# Mutations in a minibinder against a GFA family protein

The target was a GFA family protein from a Halieaceae bacterium, or possibly one domain of it.

Target sequence: MQATGGCQCGQVRYVLAGESLMIYACHCHDCQRRTGSAFSEGMLIAAEQLALEGELTSWQRIADSGVEKTRHSCASCGNIMYGTAANMPGLMLLQAGTLDDTRAVQPDVHIWLQSAQQWVAVQPGVPGWQTQPDDMADMLRAAQAYRQSLA

Starting binder sequence: GEPHYPTSKERAELIDIAEEIMKGMTPEERKERAKKYKEEAEEMRKNKNKKKYFGLKLYLLLIILYILANN

Here is the predicted structure of the unmutated complex.
């Protein structure tokens, strides 16, 4: 299965092969600020799944955890494409809004609901956490279970 | 060969395997194994012939790294 996407100006284009490991909506304030939106919808993928063309610029910061995180954006129009973290080499968090068909995906889980904007409603049955689970394997399992319930 | 992207069933199985591998590890063992897994994943990605074989082994390593990085 392949999906396509890109930035607003068209200089960055990609093909995504296979399915993401997880699609999550993060409602933390940093994600709201970073995206300029109510939440960030991220697709956790392996770098090998993404064939991307075009020039990217990067911006790096040290998160509160001490981990270096990098935002990769179109070098021409600034559209945020995906994020990476130094402690998870080989994984990317692709911004779901960059897909050509954004209706093809939906979150498997919600995290940081304690910071969610008041009007946002989580679709019934989708797992969610006020912050995040202690064990990330629990989040991955919940995401797979929800995704399987839709089949 | 061709790249193999995991199916829904394979992803669920790999998550189970990852958790079983990590079961019983002390925090010190997790740190040491995370370093080894990062090195293994980097080696697989640097080998251009093996990039054509993106498959379940690399995917399993990435799942383990995700869990270790966030636990």
């Amino acid at each position: 299965m392949q999906a396509t996407g890109g930035c607003q100006c068209g200089q960055v284009r990609y093909v995504l092969a296979g399915e993401s490991l997880m699609i999550y909506a993060c409602h933390c304030h940093d994600c709201q600020r970073r995206t300029g939106s109510a939440f960030s919808e991220g697709m956790l993928i392996a770098a090998e799944q993404l064939a991307l063309e075009g020039e990217l610029t990067s911006w790096q910061r040290i998160a509160d955890s001490g981990v270096e995180k990098t935002r990769h954006s179109c070098a021409s129009c600034g559209n945020i494409m995906y994020g990476t973290a130094a402690n998870m080499p080989g994984l990317m968090l692709l911004q779901a809004g960059t897909l050509d068909d954004t209706r093809a995906v939906q979150p498997d889980v919600h995290i940081w609901l304690q910071s969610a904007q008041q009007w946002v409603a989580v679709q019934p049955g989708v797992p969610g956490w006020q912050t995040q689970p202690d064990d990330m394997a629990d989040m991955l399992r919940a995401a797979q279970a929800y995704r399987q319930s839709l089949a | 060969g061709e790249p193999h992207y995991p199916t829904s069933k394979e992803r669920a199985e790999l998550i189970d395997i990852a958790e079983e591998i990590m079961k019983g590890m002390t925090p010190e063992e997790r740190k040491e194994r995370a370093k080894k897994y990062k090195e293994e994943a980097e080696e697989m990605r640097k080998n251009k012939n093996k990039k054509k074989y993106f498959g379940l082994k690399l995917y399993l390593l990435l799942i383990i790294l995700y869990i270790l990085a966030n636990n």

All structures and changes in binding described here were predicted by computer, and none was checked by experiment.

## Y66E

With Y66E, the binder's predicted association with the target deteriorated sharply. In the parent sequence, this helix 3 tyrosine lay against target M22, L44, M88, L91, M136 and L140. The mutant could not be placed reliably, probably because glutamate removed the ring and brought a charge into a hydrophobic patch, where shedding water is costly.

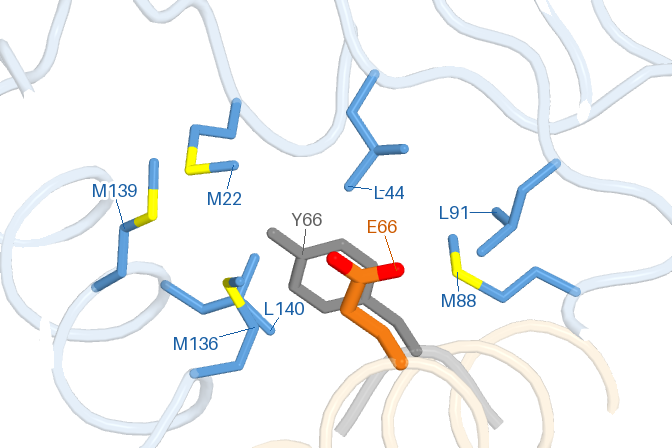
Y66E is shown near target M22, L44, M88, L91, M136, M139 and L140, with the old side chain gray, the new one orange and target residues blue. Only one of the repeated predictions is pictured each time, with dashes for its possible hydrogen bonds; some don't hold up in repeat predictions, and the text doesn't count them.

## I15Y

Once I15Y was introduced, binding was expected to fall below that of the parent sequence. The helix 1 isoleucine had touched target L140, R141 and Q144. Tyrosine hydrogen-bonded to the backbone of target L21 but lost R141, and binder Y59 gained a hydrogen bond to target Q49. The new bonds did not compensate, perhaps because the ring was too bulky here.

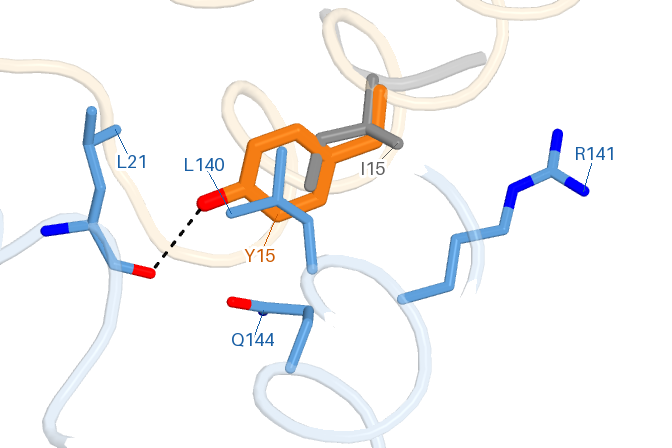
I15Y is shown with target L21, L140, R141 and Q144.

## R11N

In the predictions, R11N appeared to compromise binding severely. From helix 1, the arginine had formed a salt bridge with target E19, leaned on L21 and hydrogen-bonded to Q144, despite the like charge of nearby R147. No dependable complex emerged with asparagine, which presumably lacked the reach and charge for this role.

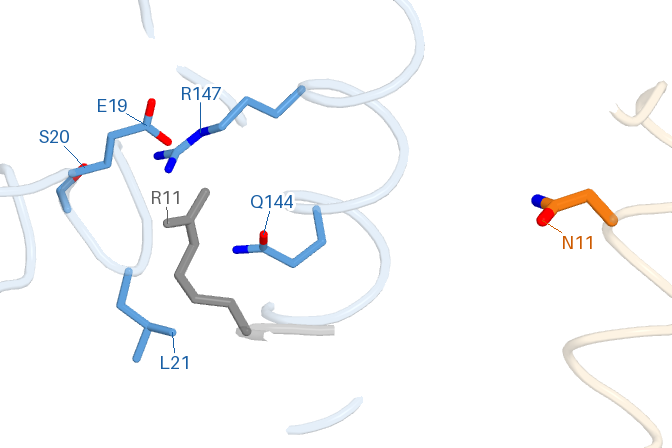
R11N, laid onto the parent's pose, is shown with target E19, S20, L21, Q144 and R147.

## L62V

With L62V, the modelled association became far weaker. The helix 3 leucine had nestled against target A46, G90 and L91, and the mutant's position on the target was uncertain. Valine is also hydrophobic, but it is shorter and less favorable in a helix, so it may have left the spot underfilled.

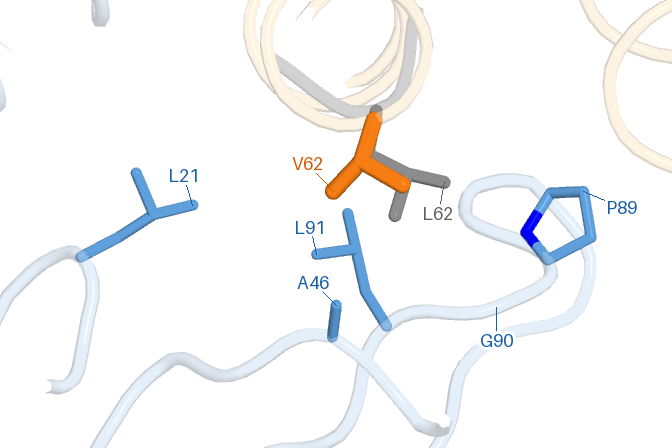
L62V is shown with target L21, A46, P89, G90 and L91.

## F54W

For the F54W mutant, binding was expected to decrease relative to the parent sequence. The phenylalanine, in the loop before helix 3, had rested on target A46 and E48. Tryptophan kept only E48, and binder Y66 lost target L91, suggesting that the larger ring disturbed the neighboring fit.

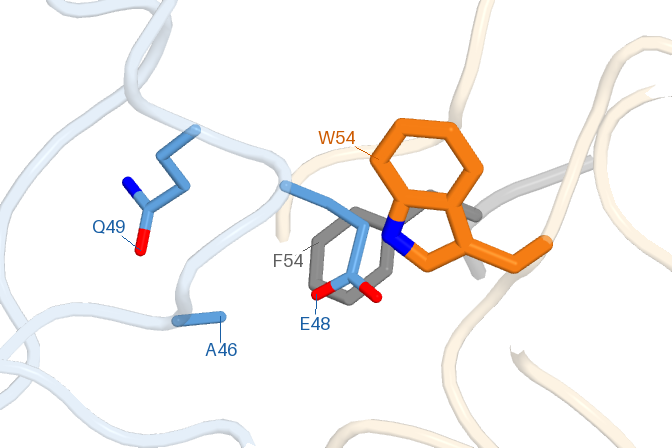
F54W is shown with target A46, E48 and Q49.

## I15V

I15V appeared to boost predicted binding, and the mutant became the parent sequence. Valine retained target L140 and R141 and exchanged Q144 for A137. Binder A12 now touched target Q144, and binder S8 hydrogen-bonded to its side chain and backbone. Together with I15Y, this suggested that a compact side chain let helix 1 settle better against the target helix.

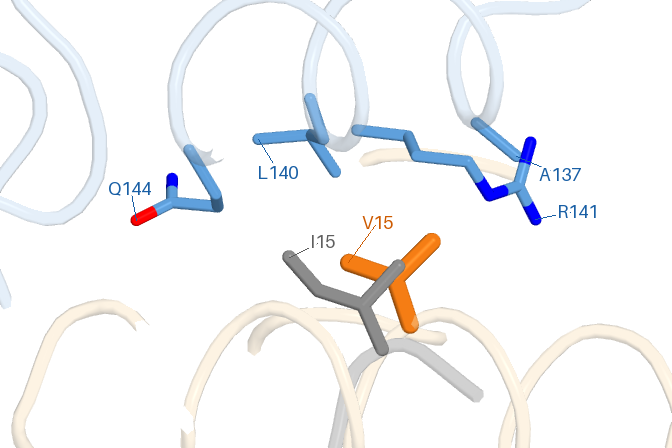
I15V is shown with target A137, L140, R141 and Q144.

## F54L

With F54L, the computed association weakened relative to the new parent sequence. Phenylalanine had lain against target E48, whereas leucine only grazed A46 and E48, and binder S8 lost its hydrogen bond to the side chain of target Q144. Neither a larger nor a smaller hydrophobic residue had helped in this loop.

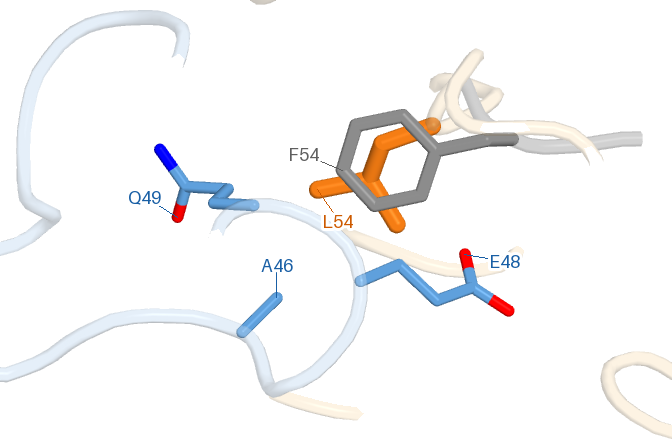
F54L is shown with target A46, E48 and Q49.

## Y66K

Once Y66K was made, expected binding dropped far below that of the parent sequence. Tyrosine had occupied the target's methionine- and leucine-rich patch, now also reaching M139, while lysine yielded no trustworthy placement. Since both charges fared badly, the likely problem was replacing a broad ring with any charged group.

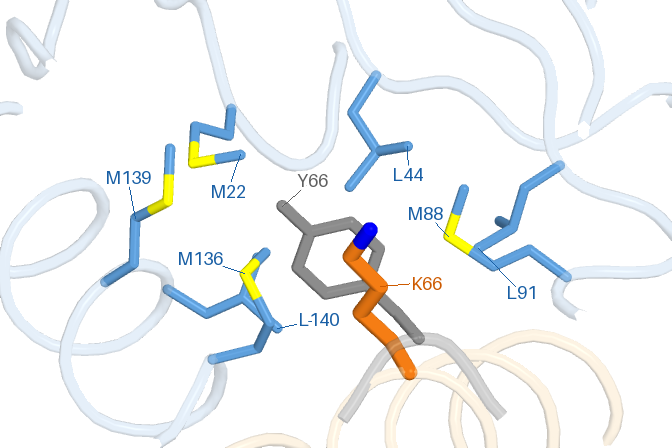
Y66K is shown with target M22, L44, M88, L91, M136, M139 and L140.

## K9L

According to the modelling, K9L greatly compromised binding. This helix 1 lysine had merely brushed target Q148, yet the mutant could not be positioned with confidence. So slight a contact did not explain the loss.

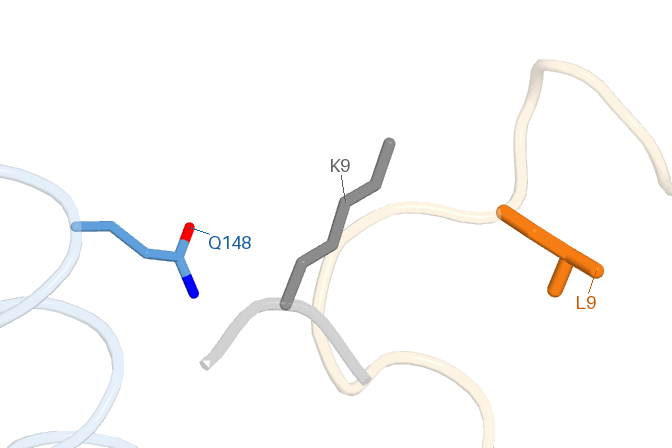
K9L, laid onto the parent's pose, is shown with target Q148.

## F54K

With F54K, the predicted association improved, and this mutation was carried forward alongside I15V. Lysine gave up phenylalanine's contact with target E48 and made no lasting one of its own. Instead, binder Y5 and Y59 met E48, with Y59 switching its hydrogen bond there from target Q49. A flexible, positive side chain may have suited this acidic neighborhood better than the hydrophobic ones, while leaving E48 accessible to the tyrosines.

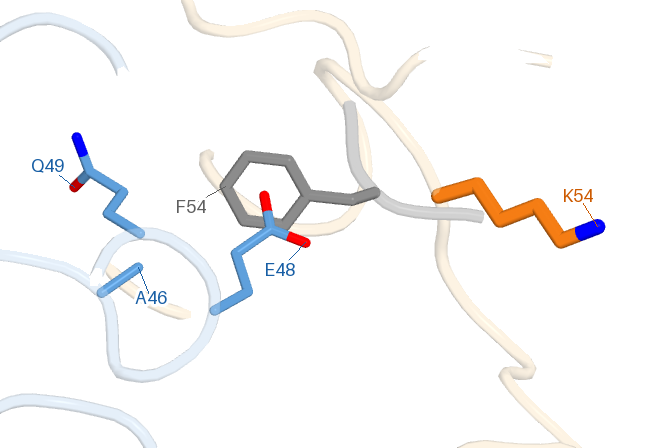
F54K is shown with target A46, E48 and Q49.

## L62D

For L62D, binding was expected to decrease steeply from that of the updated parent sequence. Leucine's fit against target A46, G90 and L91 gave way to an unresolved binding arrangement. Aspartate is short, like valine, and its charge had no evident partner there, so the site probably needed both length and nonpolar character.

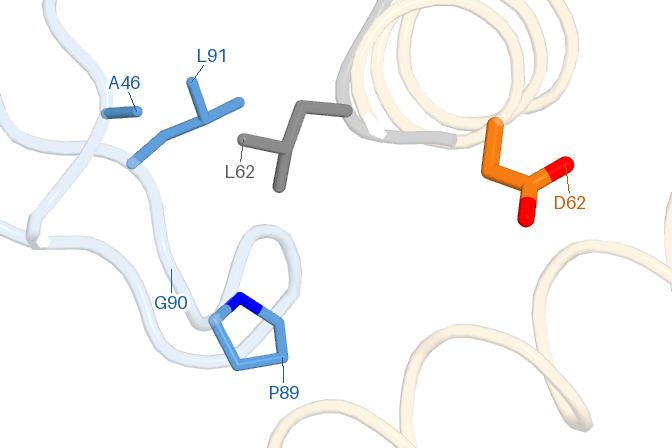
L62D, laid onto the parent's pose, is shown with target A46, P89, G90 and L91.

## R11L

In the calculations, R11L appeared to do major harm to binding, and no reliable complex was found. Leucine might have mimicked arginine's nonpolar stem beside target L21, but it could supply neither the salt bridge to E19 nor the hydrogen bond to Q144.

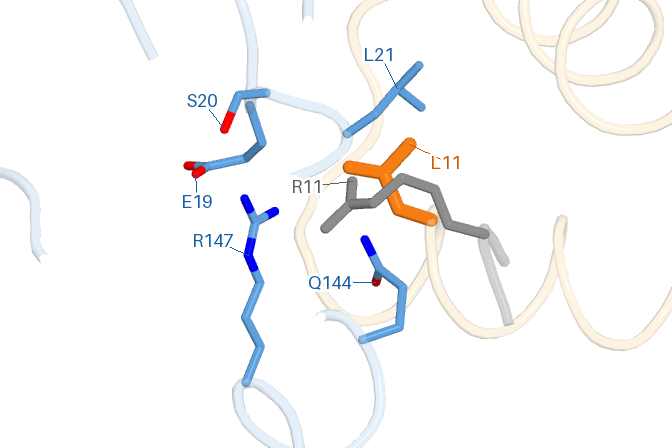
R11L is shown with target E19, S20, L21, Q144 and R147.

## E42K

With E42K, the modelled association seemed to hold, and the parent sequence was retained. Both side chains reached from helix 2 to target P89. Binder A69 gained a backbone hydrogen bond to target N87, while binder Y5 lost target E48. Proline is uncharged, which may explain why the charge reversal mattered little.

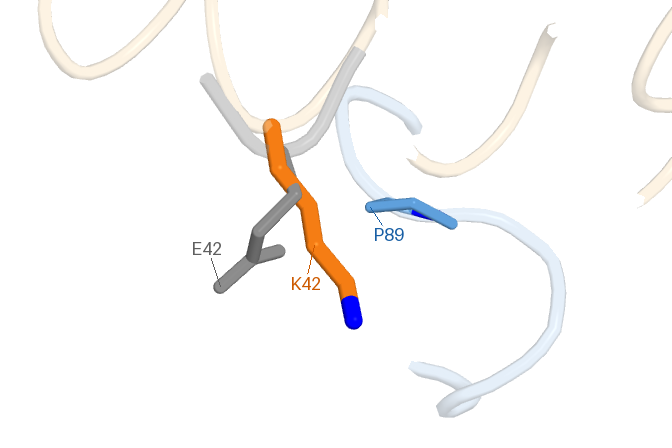
E42K is shown with target P89.

## E42T

Once E42T was considered, binding was expected to stay about level, so the parent sequence again stood. Threonine only skimmed target P89, where glutamate had made fuller contact. Binder R45 picked up target G90, and binder Y5 lost target E48. Position 42 thus seemed tolerant of both size and charge.

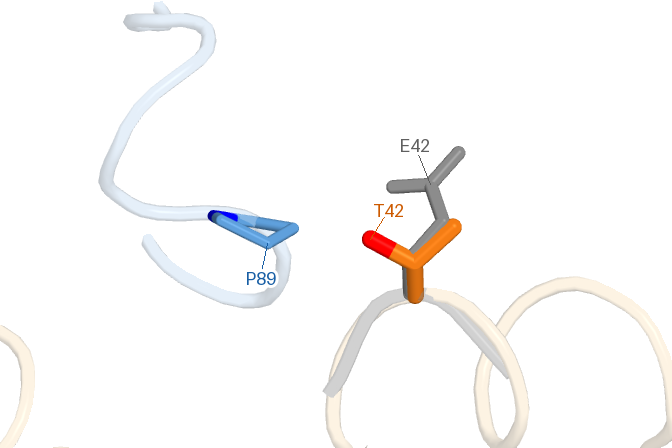
E42T is shown with target P89.

## Y59H

Y59H appeared to cut predicted binding drastically. The helix 3 tyrosine had spanned target L21, A46, E48 and Q49. Histidine kept the hydrogen bond to E48 and contact with Q49, but lost L21 and A46. Although binder I63 gained target L21, binder A12 and V15 lost target Q144 and A137, respectively. The hydrogen bond was apparently insufficient without the larger, less polar ring.

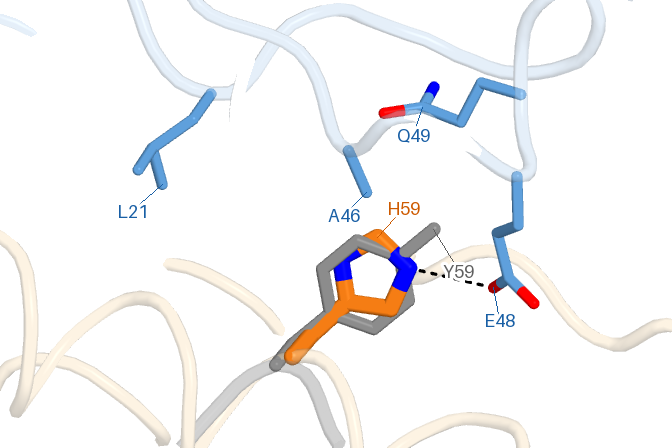
Y59H is shown with target L21, A46, E48 and Q49.

## L65A

With L65A, the computed association deteriorated greatly, leaving the binder's placement in doubt. This helix 3 leucine had only light contact with target N87, M88 and P89, too little to account for the result. It may instead have supported the binder's own fold.

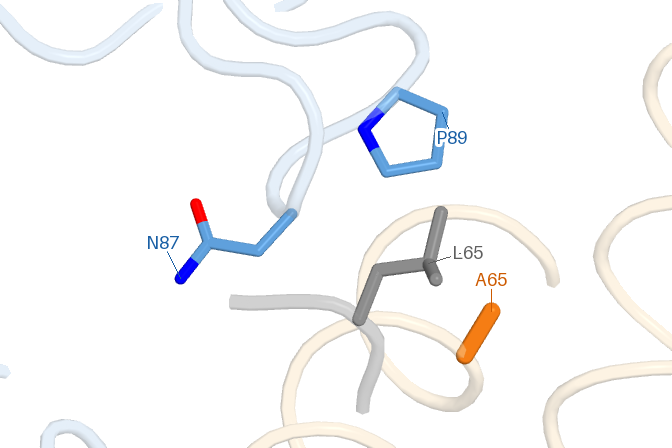
L65A is shown with target N87 and P89.

## R11S

For R11S, binding was expected to fall far short of the parent sequence, and modelling produced no credible complex. Serine presumably could not bridge target E19 and Q144 as arginine had. Like asparagine and leucine, it was shorter and uncharged, so these mutants could not separate the need for length from the need for charge.

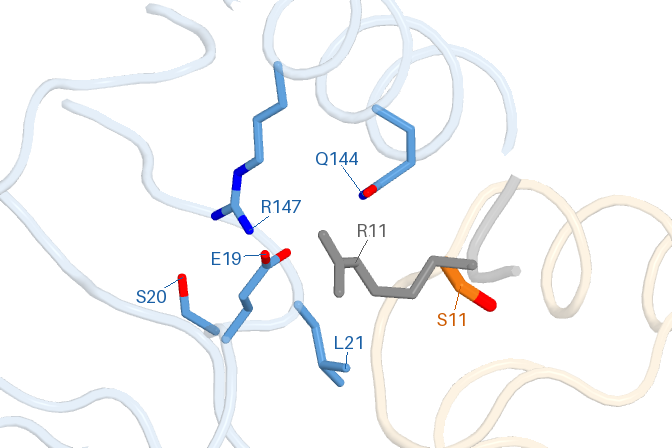
R11S, laid onto the parent's pose, is shown with target E19, S20, L21, Q144 and R147.

## S8N

In the predictions, S8N appeared neutral, and it was not adopted. The helix 1 serine had made a backbone hydrogen bond to target Q148. Asparagine instead bonded to the backbone of Q144 and touched Q144 and R147, but binder R11 lost its hold on target Q144. The gains and losses plausibly cancelled.

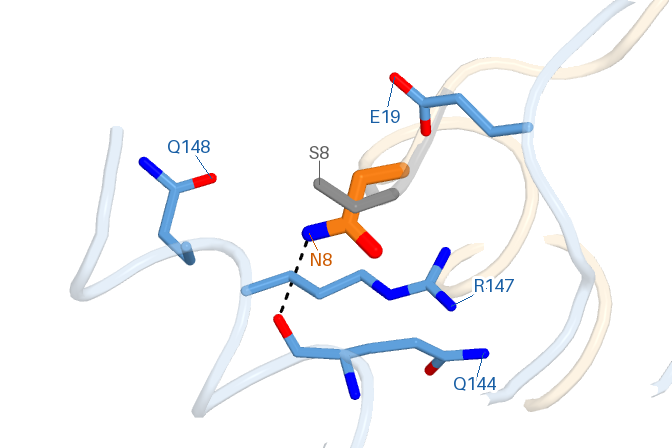
S8N is shown with target E19, Q144, R147 and Q148.

## K9P

With K9P, the predicted association worsened by a wide margin. Proline, like lysine, just grazed target Q148, but binder Y5 lost its contact with target E48 and binder Y59 its hydrogen bond there. Proline can distort a helix, but leucine had also fared badly, so lysine itself may have mattered in a way the contacts did not reveal.

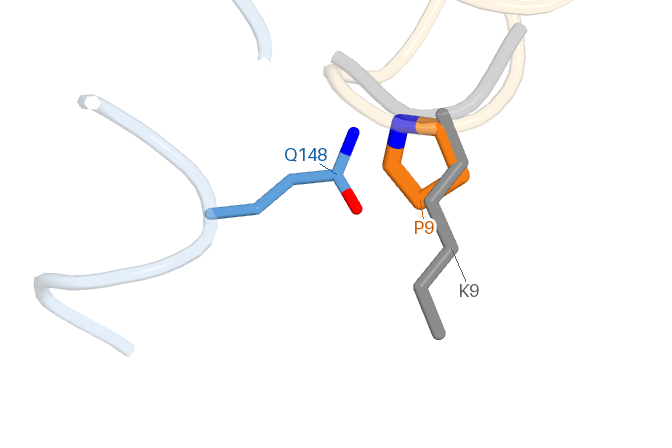
K9P is shown with target Q148.

## The final design

The best design carried I15V+F54K and was predicted to bind far better than the starting binder, with a confidently modelled interface.

Final binder sequence: GEPHYPTSKERAELVDIAEEIMKGMTPEERKERAKKYKEEAEEMRKNKNKKKYKGLKLYLLLIILYILANN

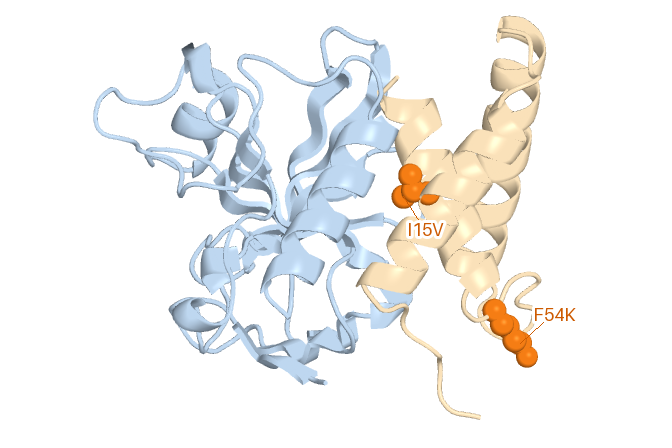
The whole final complex is shown with the target pale blue, the binder pale orange and the side chains that differ from the start as orange spheres.

## What this target wants from a binder

The predictions favored large, mostly nonpolar side chains along helix 3. Binder Y66 covered the target's hydrophobic patch around M22, L44, M88, L91, M136 and L140, binder L62 fitted against target A46, G90 and L91, and binder Y59 joined nonpolar contact to a hydrogen bond with target E48. Charge at 62 or 66 and smaller residues at 59 or 62 were strongly disfavored.

On helix 1, the models preferred a long, positive arginine at 11, linking target E19 and Q144, and a compact valine rather than a bulky ring at 15. Binder D16 and E19 formed salt bridges with target R141 but were never varied. In the loop near target E48, lysine at 54 was favored over every hydrophobic residue tried.

Binder positions 8 and 42 accepted the substitutions tested with little predicted change. By contrast, the predictions favored keeping binder K9 and L65 despite their faint contacts, so a residue at the edge of the interface was not necessarily safe to replace.